Mutations in a nanobody designed against a pyruvate:ferredoxin oxidoreductase core domain-containing protein

Target sequence: MIIGSFTPPEYIQEVRYQTDQAMKAAREVIKRVTKDFASAFGRNYGGLVEEYRTDDAEVVLVTLGTVTSTARDVVDEMRDEGKKVGMVKLRYFRPYPFEEIRKVAEDVSAIGFYDRSISYGSGGPSYIEGRHALYGLEIPVMNFLAGLGGRDVRVPDIKLMFEKLLEAARVGKAKKDIVWIGTRGVEP

Starting nanobody (VHH) sequence: EVQLVESGGGLVQPGGSLRLSCAASGRTDGATRLGWYRQAPGKGRELVAGILVADGGAGYADSVKGRFTISRDNAKNTLYLQMNSLRPEDTAVYYCAFKIRIYTPDRRRFYDYWGQGTLVTVSS

The predicted pose of the binder on its target:
């Protein structure tokens, strides 16, 4: 494979193909390194995702970034209230953890994706990738948009995300697939 | 192994009330969602109301909110739908359904069980 500072137009497709193949290979490298580290040091820090309380969850929120620690606190609080909520942290957006997300979704009644950015009209990037990963599953799949522009995402915001997922799980259908949280003048 | 039997349907005048019952027998210990669905003539089956077993919370379709109440009696293993202020558009065959989580080696984790249906007709 040749990667240079110069790519003529007639080779751009081949360069994009090589990049795509490298991304697919990265999935396996991440999985292998995580497994090797666990074997050598007796600890598993997880591969492409980190799951929190998903094994008996009725609904799951997929998160990334700094919101994850707040989301864990909300999971613990709502579990103390008797609500079977769980969460998944994306360790990597690229490569996207298609298999890992799908495995979790097959065991829940609704799943949501938190995004702090938007592909206008289509929801956020994690939701878009998530819907691809979940094709053919017949559960509510929701997108929660919050924290755009660096705005804080707080405990009540995340709690509302889980409440929307629980509502969707109860009836097997979401009222809105894409929900804006904390936007002034917009009802969630 | 799960059997659901609906009862309580019938003919009622607009503004009237009916109470539907769904008696469940067999192994229901893995139930995750209990629900009532309806199918009007010439239309698809739609969800009316559901209970999520984990928290006991009830959810309703917008068309029945405030008029219908879903409830259950765990001791009798029976799901109920109280239908008040009935309208002609509520005319349908009503089905109860249990969604049951079963852990199996083949990764089929949810099974839906349905009753036979009970007819509700709202007409003057």
């Amino acid at each position: 494979m040749i990667i240079g500072s110069f790519t003529p137009p007639e080779y751009i497709q081949e360069v994009r193909y090589q990049t795509d193949q490298a991304m697919k290979a990265a999935r396996e490298v991440i999985k292998r390194v995580t497994k090797d580290f666990a074997s050598a040091f007796g600890r598993n820090y997880g591969g492409l995702v980190e799951e929190y309380r998903t094994d008996d969850a009725e609904v799951v929120l997929v998160t990334l970034g700094t919101v994850t620690s707040t989301a864990r606190d909300v999971v613990d609080e709502m579990r103390d209230e008797g609500k079977k909520v769980g969460m998944v942290k994306l360790r990597y957006f690229r490569p996207y953890p298609f298999e890992e997300i799908r495995k979790v979704a097959e065991d829940v009644s609704a799943i949501g994706f938190y995004d702090r950015s938007i592909s206008y009209g289509s929801g956020g990037p994690s939701y878009i990738e998530g819907r691809h990963a979940l094709y053919g599953l017949e559960i509510p799949v929701m997108n929660f948009l919050a924290g755009l522009g660096g705005r804080d995402v707080r405990v009540p915001d995340i709690k509302l995300m889980f409440e929307k997922l629980l509502e969707a799980a109860r009836v097997g259908k979401a009222k809105k697939d894409i929900v804006w949280i904390g936007t002034r003048g917009v009802e969630p | 192994e799960v059997q659901l039997v609906e009862s309580g349907g019938g003919l009622v005048q607009p503004g009237g009330s009916l109470r539907l019952s769904c008696a469940a027998s067999g192994r229901t210990d893995g139930a995750t969602r209990l629900g009532w669905y309806r199918q009007a003539p010439g239309k698809g089956r739609e969800l009316v109301a559901g209970i999520l077993v984990a928290d006991g919370g009830a959810g309703y379709a917008d068309s029945v909110k405030g008029r219908f109440t879903i409830s259950r009696d765990n001791a009798k293993n029976t799901l109920y739908l109280q239908m008040n202020s009935l309208r002609p558009e509520d005319t349908a065959v009503y089905y109860c359904a249990f969604k049951i989580r079963i852990y199996t080696p083949d990764r089929r984790r949810f099974y839906d069980y349905w009753g036979q249906g009970t007819l509700v007709t709202v007409s003057s």

The target sequence may be a single domain of the full protein. The site combines acidic residues (loop residues D55, D56 and E58, helical E106 and D107), the G82–K84 loop, and a helix bearing L166, A169, R170 and V171.

All structures and binding effects described here are computed predictions, not measurements. Each trial mutates the template, meaning the best design so far. Numbering is sequential along each chain and follows no antibody scheme.

1. What does R101T in CDR3 do? Result: The variant is a poorer predicted binder. Binder R101 hydrogen-bonds to the backbone of target A57 and D107 and forms a salt bridge with target E58. Threonine is probably too short to reach them, though the variant cannot be placed reliably.

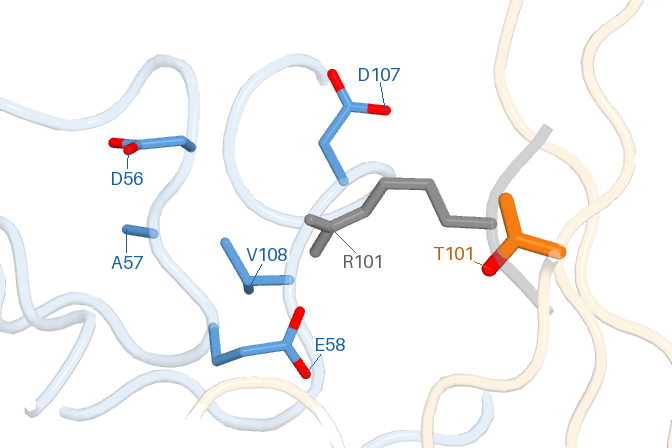
R101T beside target A57, E58 and D107, with the old side chain gray, the new one orange and target residues blue. In every panel, a dashed line is a polar contact in that particular model; the description keeps to bonds found in a majority of the models.

2. How does G57Y in CDR2 fare? Result: The calculation disfavors it. Binder G57 only grazes target R170. A tyrosine ring may be too bulky here, but its position is uncertain.

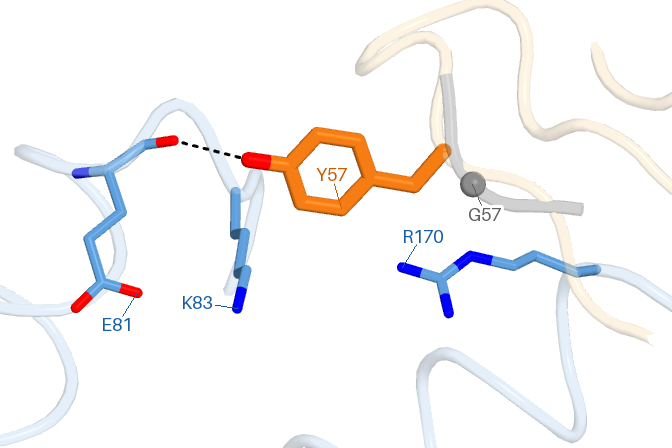
G57Y with target E81, K83 and R170.

3. What follows from R109S in CDR3? Result: Predicted binding is about the same, and the template stays. Binder R109 has only marginal contact with target E106 and D107, and serine makes no consistent contact. Binder F110 also loses its packing against target D107 and V108, at no evident cost.

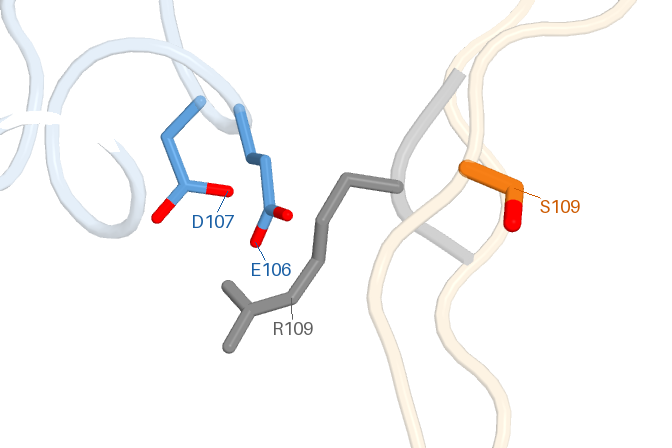
R109S with target E106 and D107.

4. What happens with R33K/G50L/D55E, spanning CDR1 and CDR2? Result: This is a far poorer predicted binder. In the template, binder R33 hydrogen-bonds to the backbone of target A169 and rests against target R170, which also pairs with binder D55 and brushes binder G50. The variant keeps both charges yet has no dependable binding mode. Altered reach or the added leucine could be responsible.

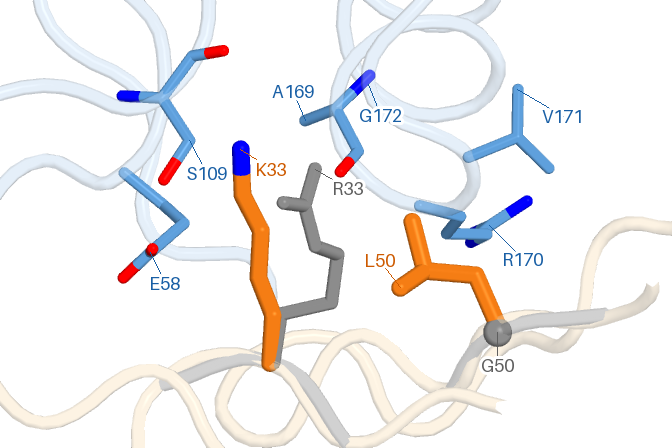
R33K and G50L laid onto the template's pose, near target A169, R170 and V171.

5. How does CDR2 respond to D55W/G57E/G59L? Result: The combination is strongly disfavored by the calculation. It removes the aspartate that pairs with target R170 and adds side chains to two glycines skimming the same target helix. Lost pairing and crowding are plausible causes, but the modelled complex is too uncertain to tell.

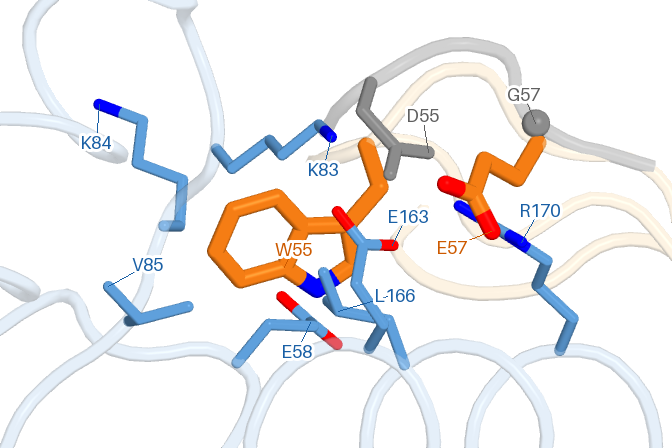
D55W and G57E overlaid on the template's pose, with target K83, L166 and R170.

6. What about L52Y/D55S/G57E, also in CDR2? Result: A much poorer predicted binder emerges. Binder L52 lies against target E58, A169 and R170, where tyrosine may not fit, and serine cannot reproduce binder D55's salt bridge. The new contacts are unresolved, and no single mutation can be blamed.

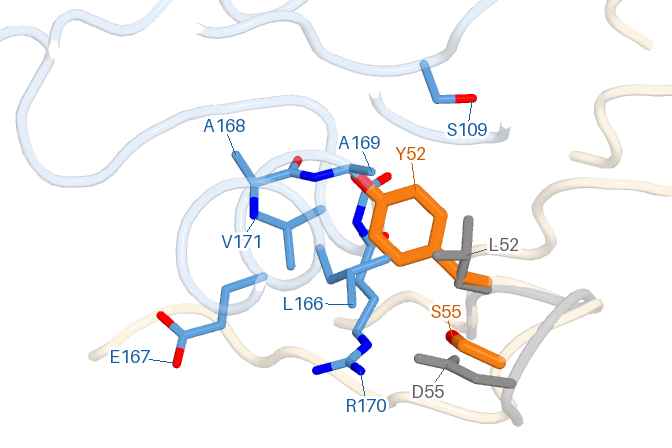
L52Y and D55S laid onto the template's pose, beside target L166, A169 and R170.

7. What is the effect of T32N/A54E/A58M in CDR1 and CDR2? Result: The calculation heavily disfavors it. Binder T32 touches target E58, binder A54 meets target K84, and binder A58 just reaches target R170. Glutamate could in principle pair with that lysine, but it might also be repelled by target E58. No trustworthy arrangement emerges to settle the matter.

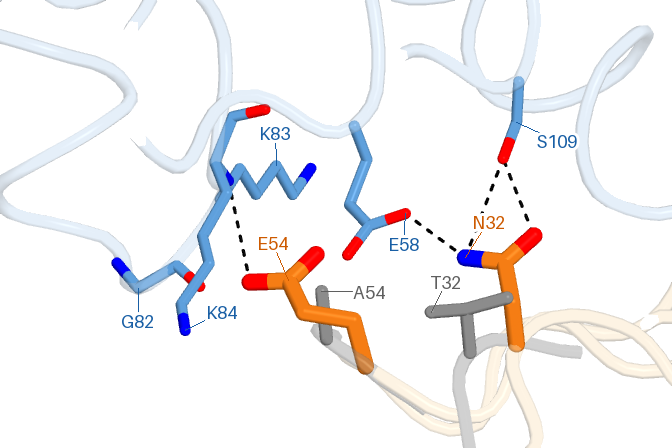
A54E and T32N with target E58, K83 and K84.

8. How does R109T in CDR3 compare? Result: It is neither favored nor disfavored by the calculation, and is not adopted. Like serine, threonine gives up arginine's faint contact with target E106 and D107. Both trials suggest that this side chain contributes little in this template.

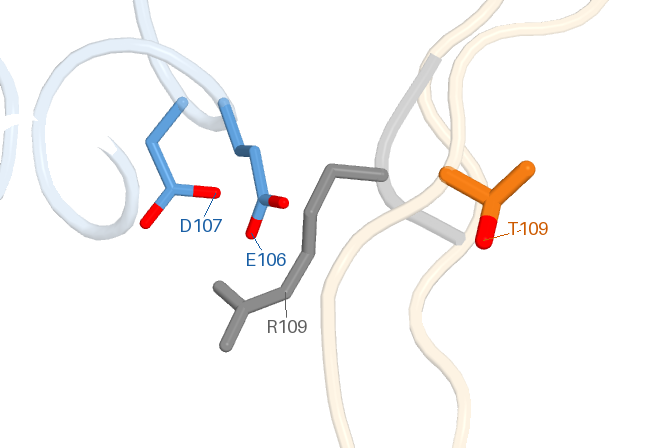
R109T beside target E106 and D107.

9. What comes of R33E/D55Q/R107Y, one mutation in each CDR? Result: The variant is a far poorer predicted binder. It reverses the charge of binder R33, the hydrogen-bond donor to target A169, and neutralizes the partner of target R170. Binder R107 has no persistent contact, so the first two changes seem likelier causes, although the variant's placement is unclear.

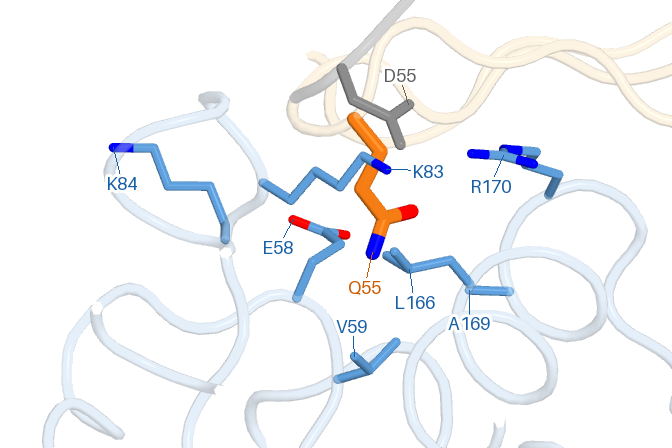
D55Q overlaid on the template's pose, with target K83, K84 and R170.

10. And R33T/A54N/R109N, again across the three CDRs? Result: These mutations are strongly disfavored by the calculation. Threonine probably cannot reach the backbone of target A169, and asparagine adds polar bulk where binder A54 meets target K84. Position 109 tolerates other small polar residues, which casts suspicion on the other two mutations, but there is no reliable model of their contacts.

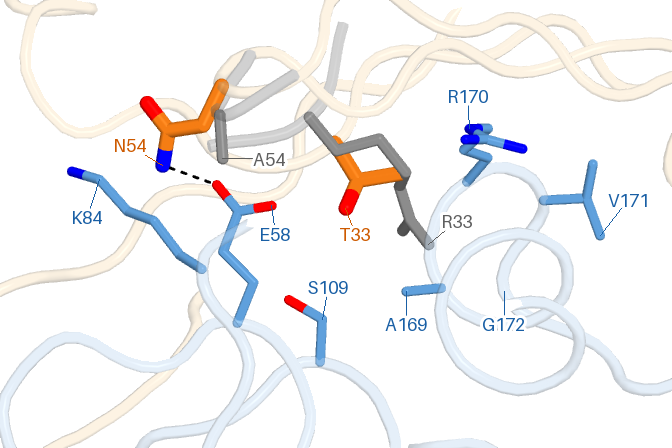
R33T and A54N with target E58, K84, A169 and R170.

11. What does R101Y do in CDR3? Result: It makes a poorer predicted binder, with no well-defined fit. Tyrosine is large, but like threonine it lacks arginine's charge and multiple hydrogen-bond donors. Size alone apparently cannot replace the contacts with target A57, E58 and D107.

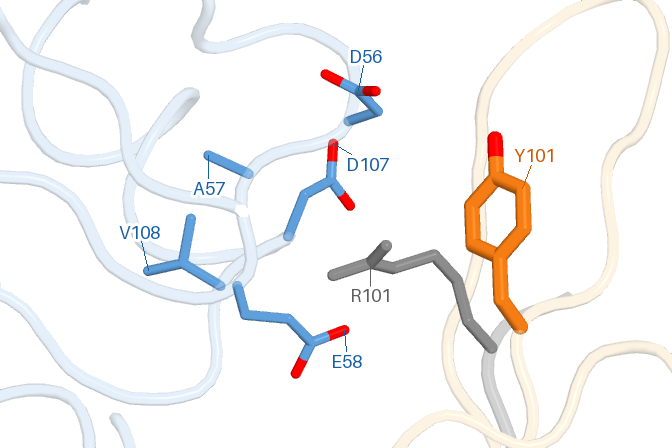
R101Y among target A57, E58 and D107.

12. How does V53T/A54G/F110L fare, across CDR2 and CDR3? Result: It is a far better predicted binder and becomes the template. Binder T53 lightly touches target E58, whereas valine has no regular partner. Binder G54 trades alanine's packing against target K84 for a backbone hydrogen bond to target E58. Binder L110 keeps phenylalanine's packing against target D107 and V108, loses that against E106, and hydrogen-bonds to D107 through its own backbone. Elsewhere, binder L52 reaches target L166, while binder D55 gains a backbone-to-backbone hydrogen bond with target G82 and contact with K83. Binder R101 loses its salt bridge to target E58. Smaller side chains may let the loops settle closer, but the mutations' separate contributions are unknown.

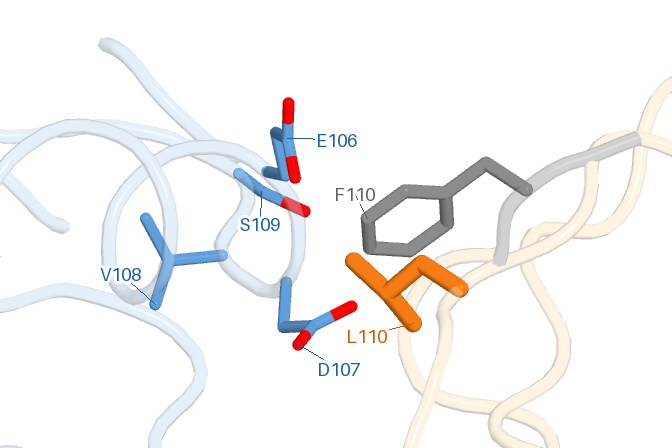
F110L with target E106, D107, V108 and S109.

13. What follows from G57A in CDR2? Result: The calculation favors it, and it joins the template. Where glycine only grazes target R170, alanine packs against it. A methyl group seems to fill a space that may be too small for the tyrosine tried in the earlier template.

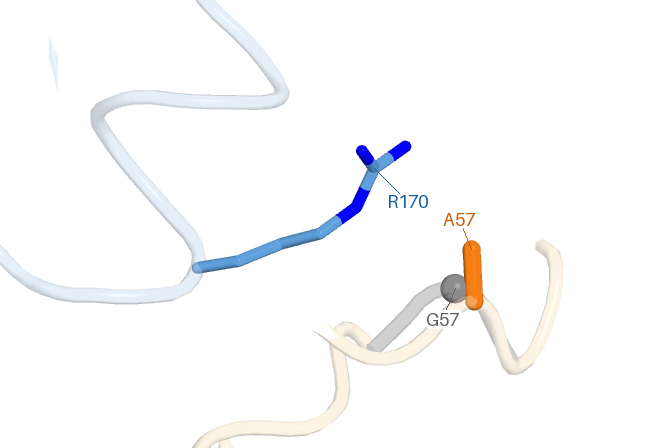
G57A beside target R170.

14. What happens with T32S in CDR1? Result: This is a better predicted binder, and the mutation is carried forward. Threonine and serine both make only slight contact with target E58, and a salt bridge that the template has between binder R107 and target E106 disappears. The contacts do not explain the gain.

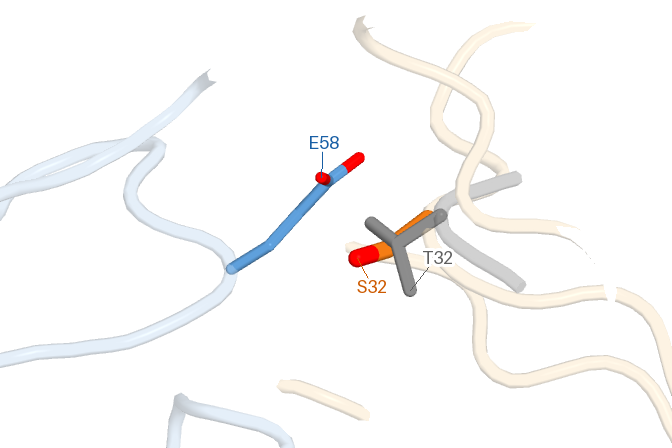
T32S beside target E58.

15. What is the effect of S32R/R33W/D55K in CDR1 and CDR2? Result: The calculation strongly disfavors it, so the template stands. Binder position 32 grows much larger beside target E58, the arginine that bonds to target A169 is gone, and lysine replaces the acidic partner of target R170. Crowding and charge repulsion are plausible, though the variant's orientation is uncertain.

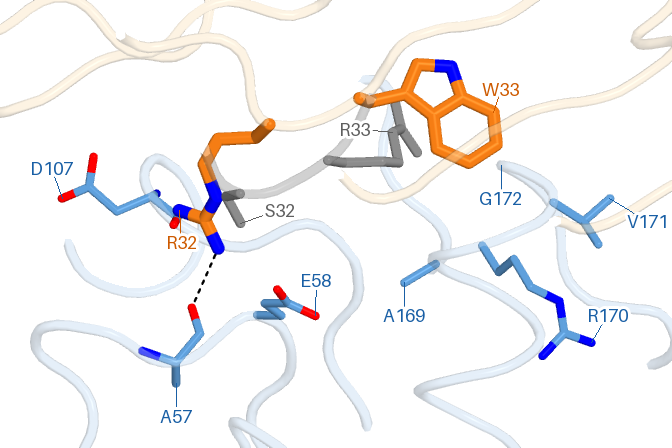
R33W and S32R with target E58, A169 and R170.

The best design overall carries T32S/V53T/A54G/G57A/F110L. It is a far better predicted binder than the start, and its interface is modelled with confidence.

Final sequence: EVQLVESGGGLVQPGGSLRLSCAASGRTDGASRLGWYRQAPGKGRELVAGILTGDGAAGYADSVKGRFTISRDNAKNTLYLQMNSLRPEDTAVYYCAFKIRIYTPDRRRLYDYWGQGTLVTVSS

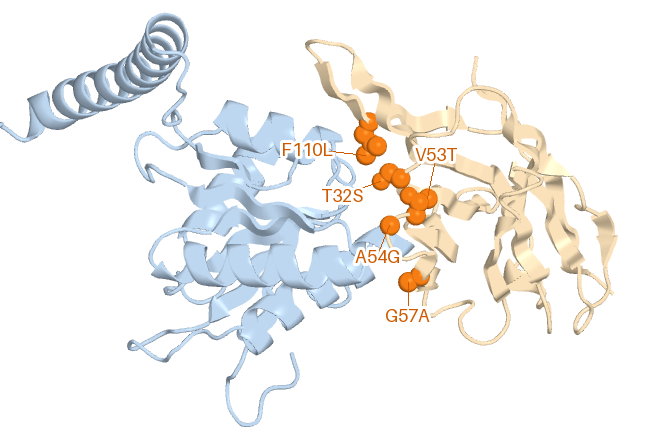
The whole final complex, with the target pale blue, the binder pale orange and side chains that differ from the start as orange spheres.

What does this target want from a binder? The predictions favor surrounding target R170 with binder R33, L52, D55 and A57: an arginine that reaches the backbone of target A169, an aliphatic side chain, a short acid for the salt bridge, and a methyl group. Binder G50 adds a backbone hydrogen bond to R170, and framework L47 covers target V171.

On the acidic side, the predictions favor arginine at binder position 101, whose hydrogen bonds to the target backbone persist even without its salt bridge. They also favor serine at binder position 32 and, as a set, binder T53, G54 and L110, whose backbones bond to target E58 or D107. Binder position 109 accepts serine or threonine in the starting design, although its arginine pairs with target E106 in the final one.

The calculation disfavors tyrosine at binder position 57, threonine or tyrosine at 101, and every tested combination that replaces binder R33 or D55 or enlarges residue 54. Those three positions are never mutated alone, so their individual importance remains an inference.